Mutating a minibinder against a bacterial cupin protein

The target was a bacterial cupin type-2 domain-containing protein, and the sequence used may represent a single domain of it.

Target sequence: MLTGLHGEKMMMALNATLPGHTVPLHSHPHEQVGMVYAGKAALRIGDEERTVQKGDFYRIPANTPHSDTCVGDEPFVMLDIFYPVREDFIEKFKRVP

The site lay mostly on beta strands. It combined hydrophobic target residues, including Met12, Val33, Ile45, Phe57, Leu79 and Ile81, with charged ones such as Glu31, Glu48, Arg50, Asp56 and Arg59, and it took in a loop from Gly7 to Met10. The binder was a 63-residue minibinder that met this surface with two helices and the loop connecting them.

Starting binder sequence: MSEELKKKVEEKIAKLYEKILKITSNDPFANKSPEEAFIDAMEVLEILYEIYKLIKDDDFEIN

Here is the predicted structure of the unmutated complex.
Amino acid sequence: MLTGLHGEKMMMALNATLPGHTVPLHSHPHEQVGMVYAGKAALRIGDEERTVQKGDFYRIPANTPHSDTCVGDEPFVMLDIFYPVREDFIEKFKRVP
Amino acid sequence: MSEELKKKVEEKIAKLYEKILKITSNDPFANKSPEEAFIDAMEVLEILYEIYKLIKDDDFEIN
Repeated sequence: MLTGLHGEKMMMALNATLPGHTVPLHSHPHEQVGMVYAGKAALRIGDEERTVQKGDFYRIPANTPHSDTCVGDEPFVMLDIFYPVREDFIEKFKRVP
Repeated sequence: MSEELKKKVEEKIAKLYEKILKITSNDPFANKSPEEAFIDAMEVLEILYEIYKLIKDDDFEIN
């Protein structure tokens, strides 16, 4: 699940990973910071991995490989801020009011 | 969302971005004490509430 809002330069998104699922290792040129809104995951940033949970914060610099695996029985929900705007996400936001 | 509202919302998003950058300045996982983590969460929630209010008030005024 992916929803959010954006201005001209910055985007804020809620992104959910379902129990038992993994967002595979990937990178993008957009800087990303955020917090865990709900759930728990094994979050990898670069070469470091930690279990993160509700209330934890993180920073993913531009072009840094990262991945997450939802752990436990609840969805892992990230509240992310991207700079610059993720243009590839804008159309996806219109699917979820 | 009007251009004026988008600009106001983006200013708050930028404020939130800078706050989280500061929280994670020493460690990408923000490795802090429980007390410090609670204060950080409270400040972030305050900014999120400001964003919520901007969007909600715009919807109210459109009525």

All structures and binding outcomes described here were computed rather than measured. Each trial was made on the baseline, meaning the best design up to that point, and was compared with it.

Trial 1 set A37K against the starting design, and predicted binding was stronger. Ala37, in the binder's second helix, had made no lasting contact with the target, whereas Lys37 formed a salt bridge with target Asp56. The long, positively charged side chain probably helped by reaching an acidic group that alanine could not engage. A37K was carried forward.

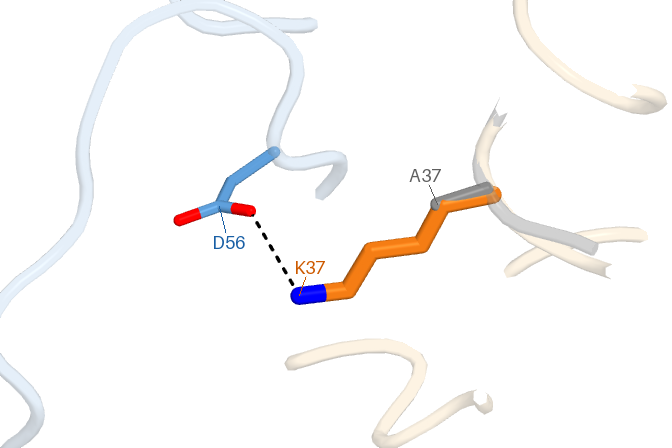
A37K beside target Asp56, with the old side chain in gray, the new one in orange and the target in blue. Only one of the repeated predictions is pictured each time, with dashes for its possible hydrogen bonds; the description keeps to bonds found in a majority of the models.

When L48A was made in trial 2, binding was predicted to be poorer. Leu48, in the binder's second helix, had rested against target Leu79, which the short alanine could hardly reach. New hydrogen bonds appeared from the binder loop to target Arg50 and Phe57, but they apparently did not make up for the lost hydrophobic packing. Leu48 was retained.

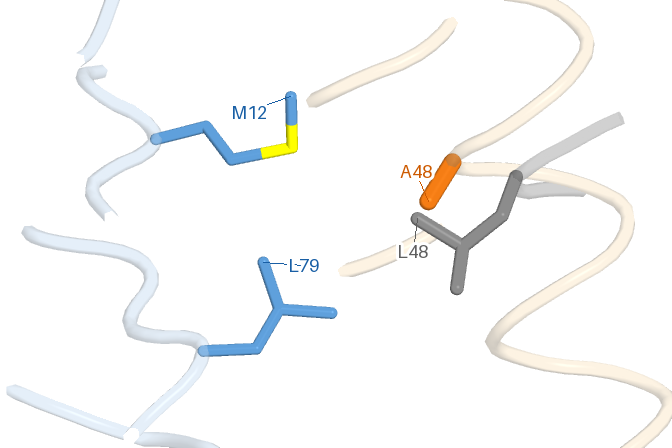
L48A with target Met12 and Leu79.

The variant in trial 3, with P28T, D40V and F60Y, was predicted to bind the target better. In the binder loop, Thr28 kept the proline's contact with target Ile45 and its backbone hydrogen bond to target Arg59, and it added packing and a hydrogen bond with target Glu48. In the second helix, Val40 lay against target Phe57 as the aspartate had, while position 60 made no persistent contact with either side chain.

The threonine hydroxyl could have helped, as could replacing a charge with a nonpolar group beside an aromatic ring, but the trial did not separate these effects. All three mutations entered the baseline.

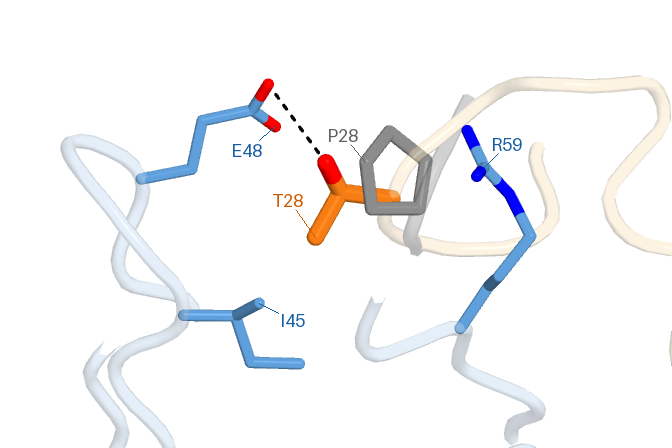
P28T with target Ile45, Glu48 and Arg59.

With L16F and K37P in trial 4, the complex was expected to form far less readily. In the binder's first helix, Phe16 kept the leucine's contacts with target Met12 and Ile81 and also reached target Met35 and Leu79. Binder Pro37, however, lost the salt bridge to target Asp56 and only grazed target Phe57. Proline lacks both the charge of lysine and a backbone amide hydrogen, which made it a plausible cause, although crowding by the new phenylalanine could not be excluded. Neither mutation was kept.

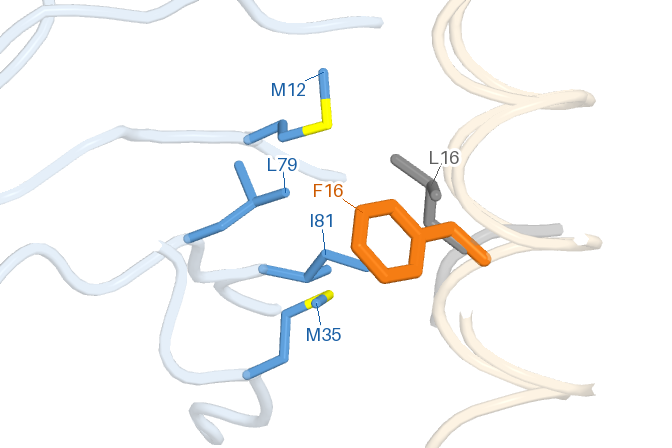
L16F among target Met12, Met35, Leu79 and Ile81.

For the K37Q variant in trial 5, predicted affinity declined sharply. Binder Lys37 had paired with target Asp56 and leaned on target Phe57, but glutamine held neither contact. Backbone hydrogen bonds from binder Asn26 and Asp27 to target Arg59 also disappeared. Glutamine is fairly long and polar but neutral, so this result, together with the earlier gain over alanine, suggested that the positive charge mattered. Lys37 stayed.

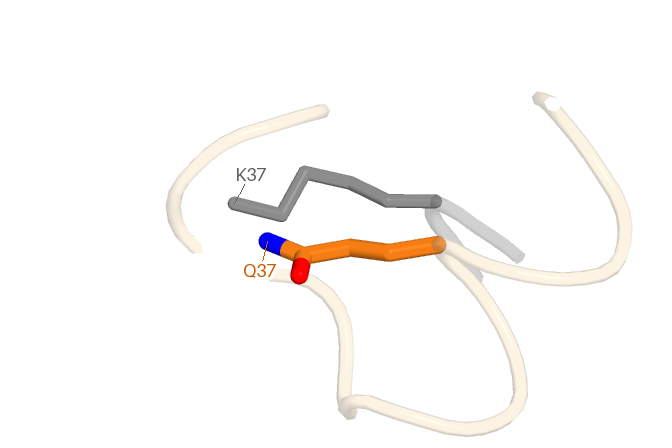
K37Q, with the old binder superimposed on the new pose and no target residue near enough to be drawn.

Trial 6 gave reason to expect that K6R and F38A together made binding stronger. Lys6, in the binder's first helix, had only brushed target Gly7. Arg6 lay along target His6, Gly7 and Glu8 and hydrogen-bonded to His6, including its backbone. Binder position 38 had no stable target contact before or after.

Arginine's broad guanidinium group is well suited to donating hydrogen bonds to an exposed backbone, so it offered the more direct explanation, though an indirect effect of F38A remained possible. Both mutations were carried forward.

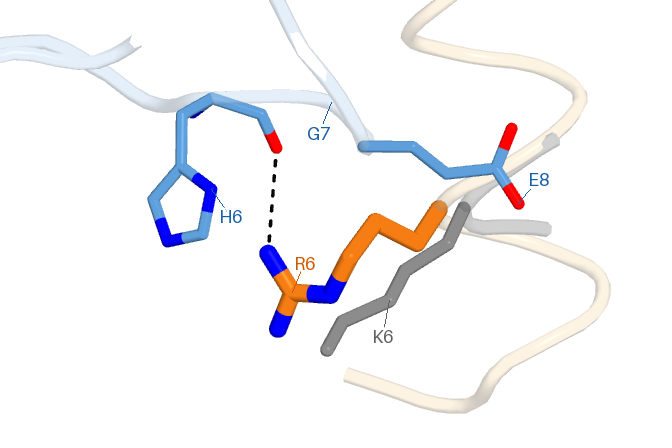
K6R alongside target His6, Gly7 and Glu8.

Trial 7 compared E10F plus V44K with the baseline, and predicted binding was much weaker. Glu10, in the binder's first helix, had hydrogen-bonded to the backbone of target Glu8, Lys9 and Met10. Phenylalanine still covered that loop but could not accept hydrogen bonds from its amides as a carboxylate can. In the second helix, Lys44 kept the valine's contact with target Met35 while bringing a charge next to that nonpolar side chain. Either change could have been costly, and both were dropped.

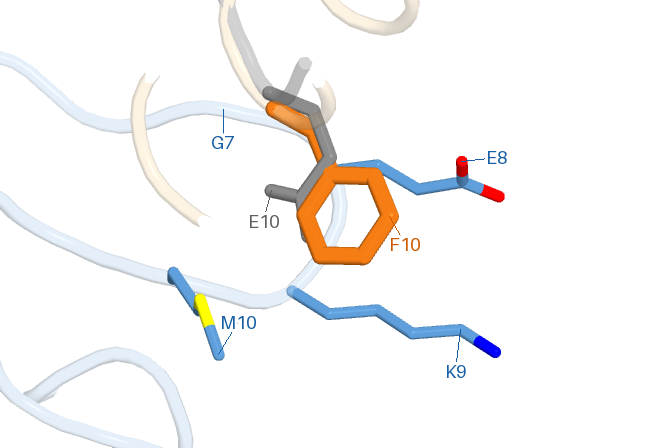
E10F at the target loop of Gly7, Glu8, Lys9 and Met10.

When L16I, A30L and L45I were made in trial 8, binding was predicted to be far poorer. Binder Ile16 still touched target Ile81, and Leu30 in the binder loop preserved the alanine's packing and backbone hydrogen bond with target Phe57. In the second helix, Ile45 lost the leucine's contact with target Tyr37, and some packing of the first helix against target His6 and Glu8 also went.

These modest changes did not fully explain so large a decline. Beta-branched isoleucines may have fitted the helices less well, or leucine may have crowded the loop. The baseline was unchanged.

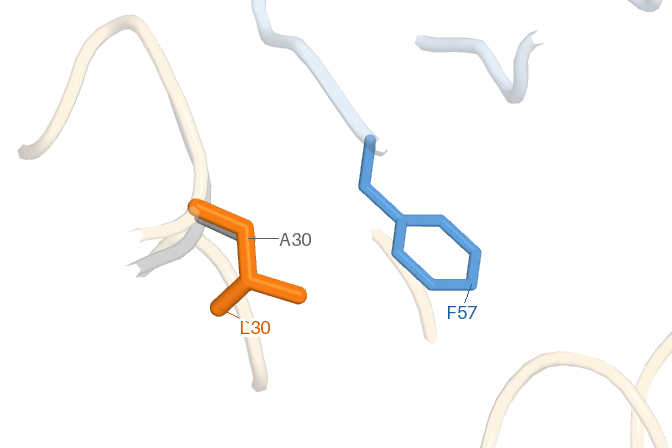
A30L next to target Phe57.

The variant in trial 9, with M1E and I55M, was predicted to bind worse. At the binder's amino terminus, Met1 had made only glancing contact with target His6, and Glu1 made none that lasted. Met55, in the second helix, met target Leu5 just as isoleucine had, while binder Leu48 lost touch with target Tyr37. The contacts did not show which mutation was responsible, and neither was kept.

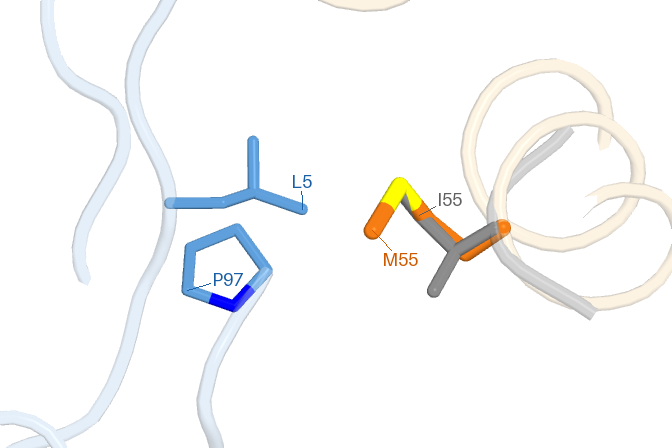
I55M with target Leu5 and Pro97.

After A30S in trial 10, the complex was expected to form about as readily as before. Binder Ser30 kept both the backbone hydrogen bond and the packing with target Phe57. A bond between backbones needs no particular side-chain group, which may explain why one small residue could stand in for another. With no clear gain, Ala30 remained.

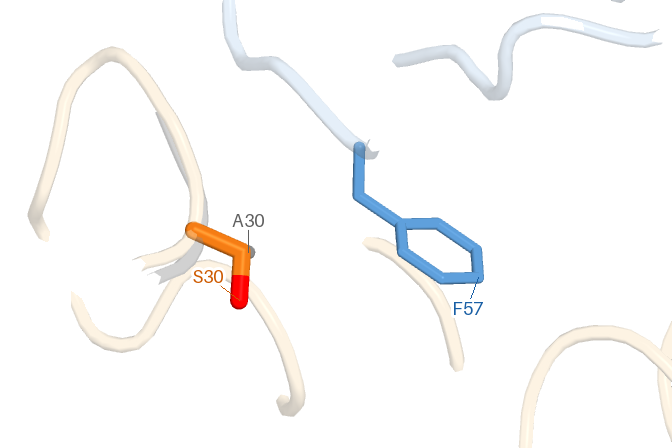
A30S next to target Phe57.

For the K7P variant in trial 11, computed affinity held steady. Pro7, in the binder's first helix, touched target Glu8 as lysine had. Proline often disrupts helices, but it may have been tolerated because this position lay toward the start of the helix and the lysine had no salt bridge to lose. The baseline kept Lys7.

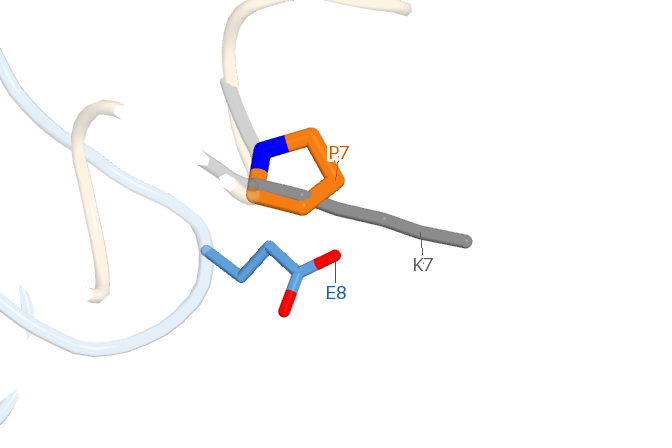
K7P beside target Glu8.

Trial 12 gave reason to expect that Y17K with D27A made binding neither stronger nor weaker. Tyr17, in the binder's first helix, had hydrogen-bonded to target Glu31 and sat against target Met10, Val33 and Ile81. Lys17 formed a salt bridge with that glutamate and, of the hydrophobic contacts, kept only Ile81. In the binder loop, Ala27 lost the backbone hydrogen bond to target Arg59. The new charge pair may have offset these losses, but the mutations were not tested separately. Neither was adopted.

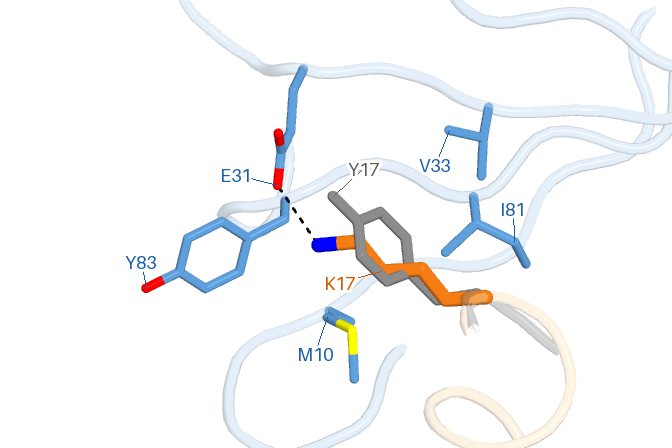
Y17K among target Met10, Glu31, Val33, Ile81 and Tyr83.

Trial 13 set A14K and A30Q against the baseline, and modelled binding was weaker. Position 14, in the binder's first helix, only skimmed target Met10 as either alanine or lysine. Binder Gln30 kept its contacts with target Phe57 and added a backbone hydrogen bond to target Arg50, but its neighbors Thr28 and Phe29 lost packing against target Glu48 and Glu49, respectively.

A larger residue at position 30 may have displaced the loop. That would fit the results with serine and leucine, although both larger residues were tried only alongside other mutations. The pair was discarded.

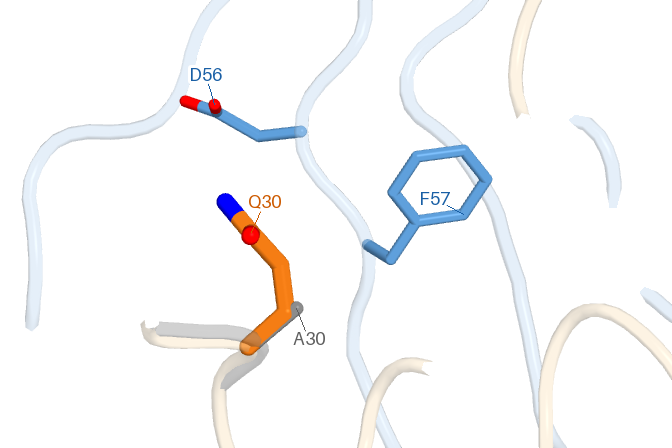
A30Q with target Asp56 and Phe57.

When F29W was made in trial 14, binding was predicted to be much poorer. Phe29, in the binder loop, had nestled among target Leu43, Ile45, Glu48, Glu49, Arg50, Val52 and Tyr58. Tryptophan lost all of these and touched only target Phe57, and the backbone hydrogen bonds from binder Asn26 and Asp27 to target Arg59 went as well. The pocket seemed to accommodate a phenyl ring but not the larger indole. Phe29 was retained.

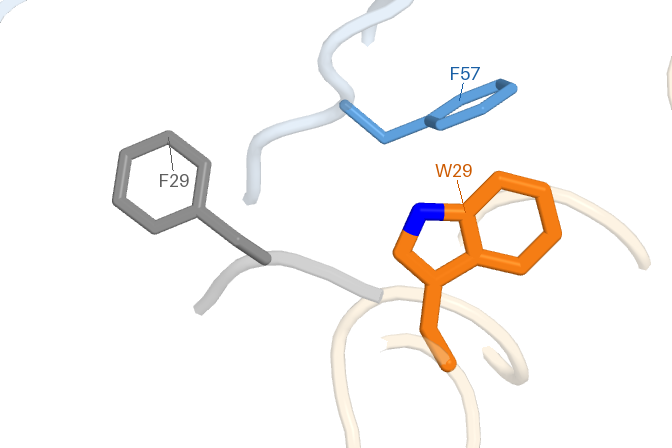
F29W with target Phe57, the old binder superimposed on the new pose.

The T28I variant in trial 15 was predicted to bind about as well as the baseline. Binder Ile28 gave up the hydrogen bond to target Glu48 but still touched that residue and target Ile45. It also kept the backbone hydrogen bond to target Arg59 and now rested against that residue. The threonine hydroxyl therefore appeared dispensable, at least when extra packing replaced it. Thr28 stayed.

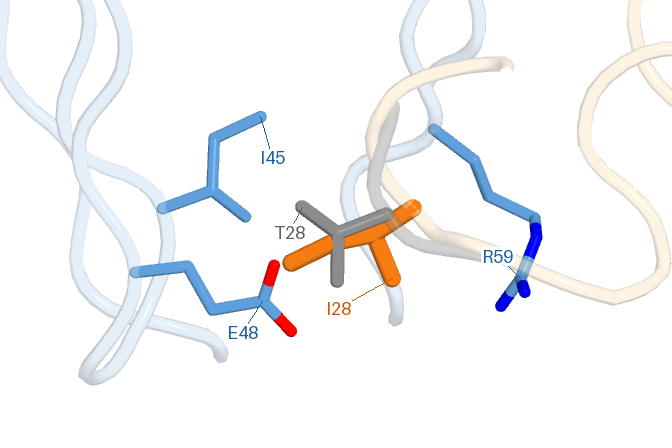
T28I with target Ile45, Glu48 and Arg59.

With I55L in trial 16, the complex was expected to form just about as readily. Binder Leu55 lay against target Leu5 as isoleucine had, suggesting that this hydrophobic contact did not depend on where the side chain branched. The mutation was not carried forward.

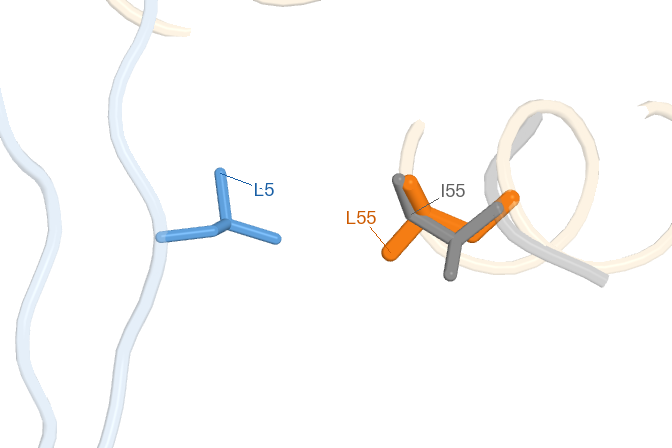
I55L beside target Leu5.

For the D27K variant in trial 17, predicted affinity was essentially unchanged. Binder Lys27 made only marginal contact with target Arg59, and the backbone hydrogen bonds to that arginine from binder positions 26 and 27 were lost. Neither those bonds nor the negative charge seemed essential, so their loss was unlikely to explain the large declines with K37Q and F29W. The baseline kept Asp27.

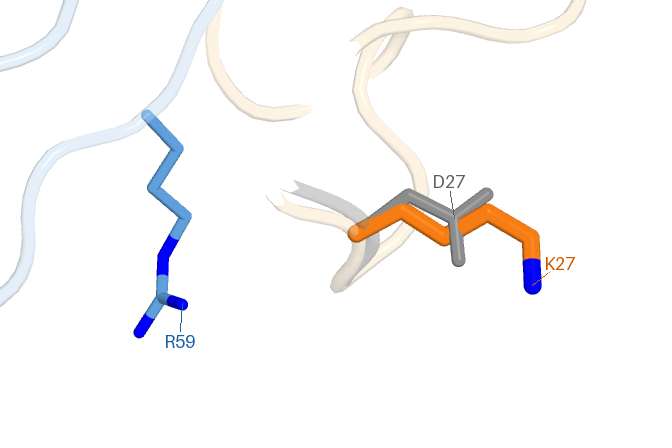
D27K near target Arg59.

Trial 18 gave reason to expect that I55V left binding about the same. The smaller valine still reached target Leu5 from the binder's second helix, and no other contact changed. As with leucine, an aliphatic side chain appeared sufficient here. Ile55 remained.

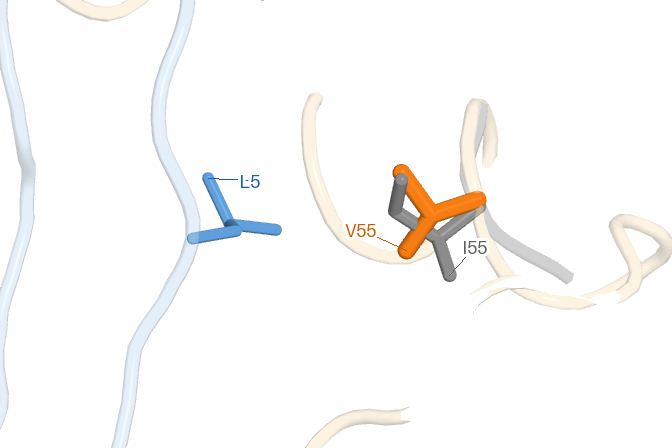
I55V beside target Leu5.

The best design overall came from trial 6 and carried K6R, P28T, A37K, F38A, D40V and F60Y. It was predicted to bind far better than the starting design, and its interface was modelled with confidence.

Final binder sequence: MSEELRKKVEEKIAKLYEKILKITSNDTFANKSPEEKAIVAMEVLEILYEIYKLIKDDDYEIN

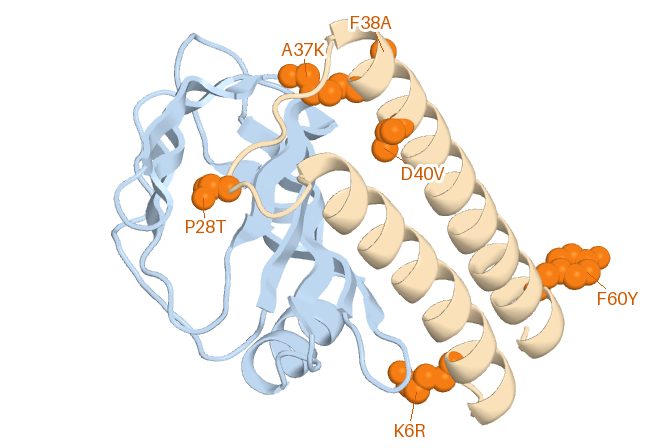
The whole final complex, with the target in pale blue, the binder in pale orange and the side chains that differ from the start as orange spheres.

Taken together, the predictions most clearly favored a binder with a positively charged lysine at position 37 facing target Asp56, a phenylalanine at 29 fitted among target Leu43, Ile45 and Val52, and a leucine-sized hydrophobe at 48 reaching target Leu79. Evidence from combined mutations also supported arginine at binder position 6 and glutamate at 10, for hydrogen bonds along the target stretch from His6 to Met10, as well as nonpolar residues at 40 and 44 and a small one at 30. Binder Ile13, Ile20, Ile23 and Ile51 supplied further hydrophobic contacts but were never varied.

The predictions left room for either charge at binder position 27, threonine or isoleucine at 28, alanine or serine at 30, and isoleucine, leucine or valine at 55. They argued against removing the charge at 37, enlarging the ring at 29 or shortening the side chain at 48 and, less certainly, against losing the carboxylate at 10, adding bulk at 30 or placing a charge at 44 beside target Met35.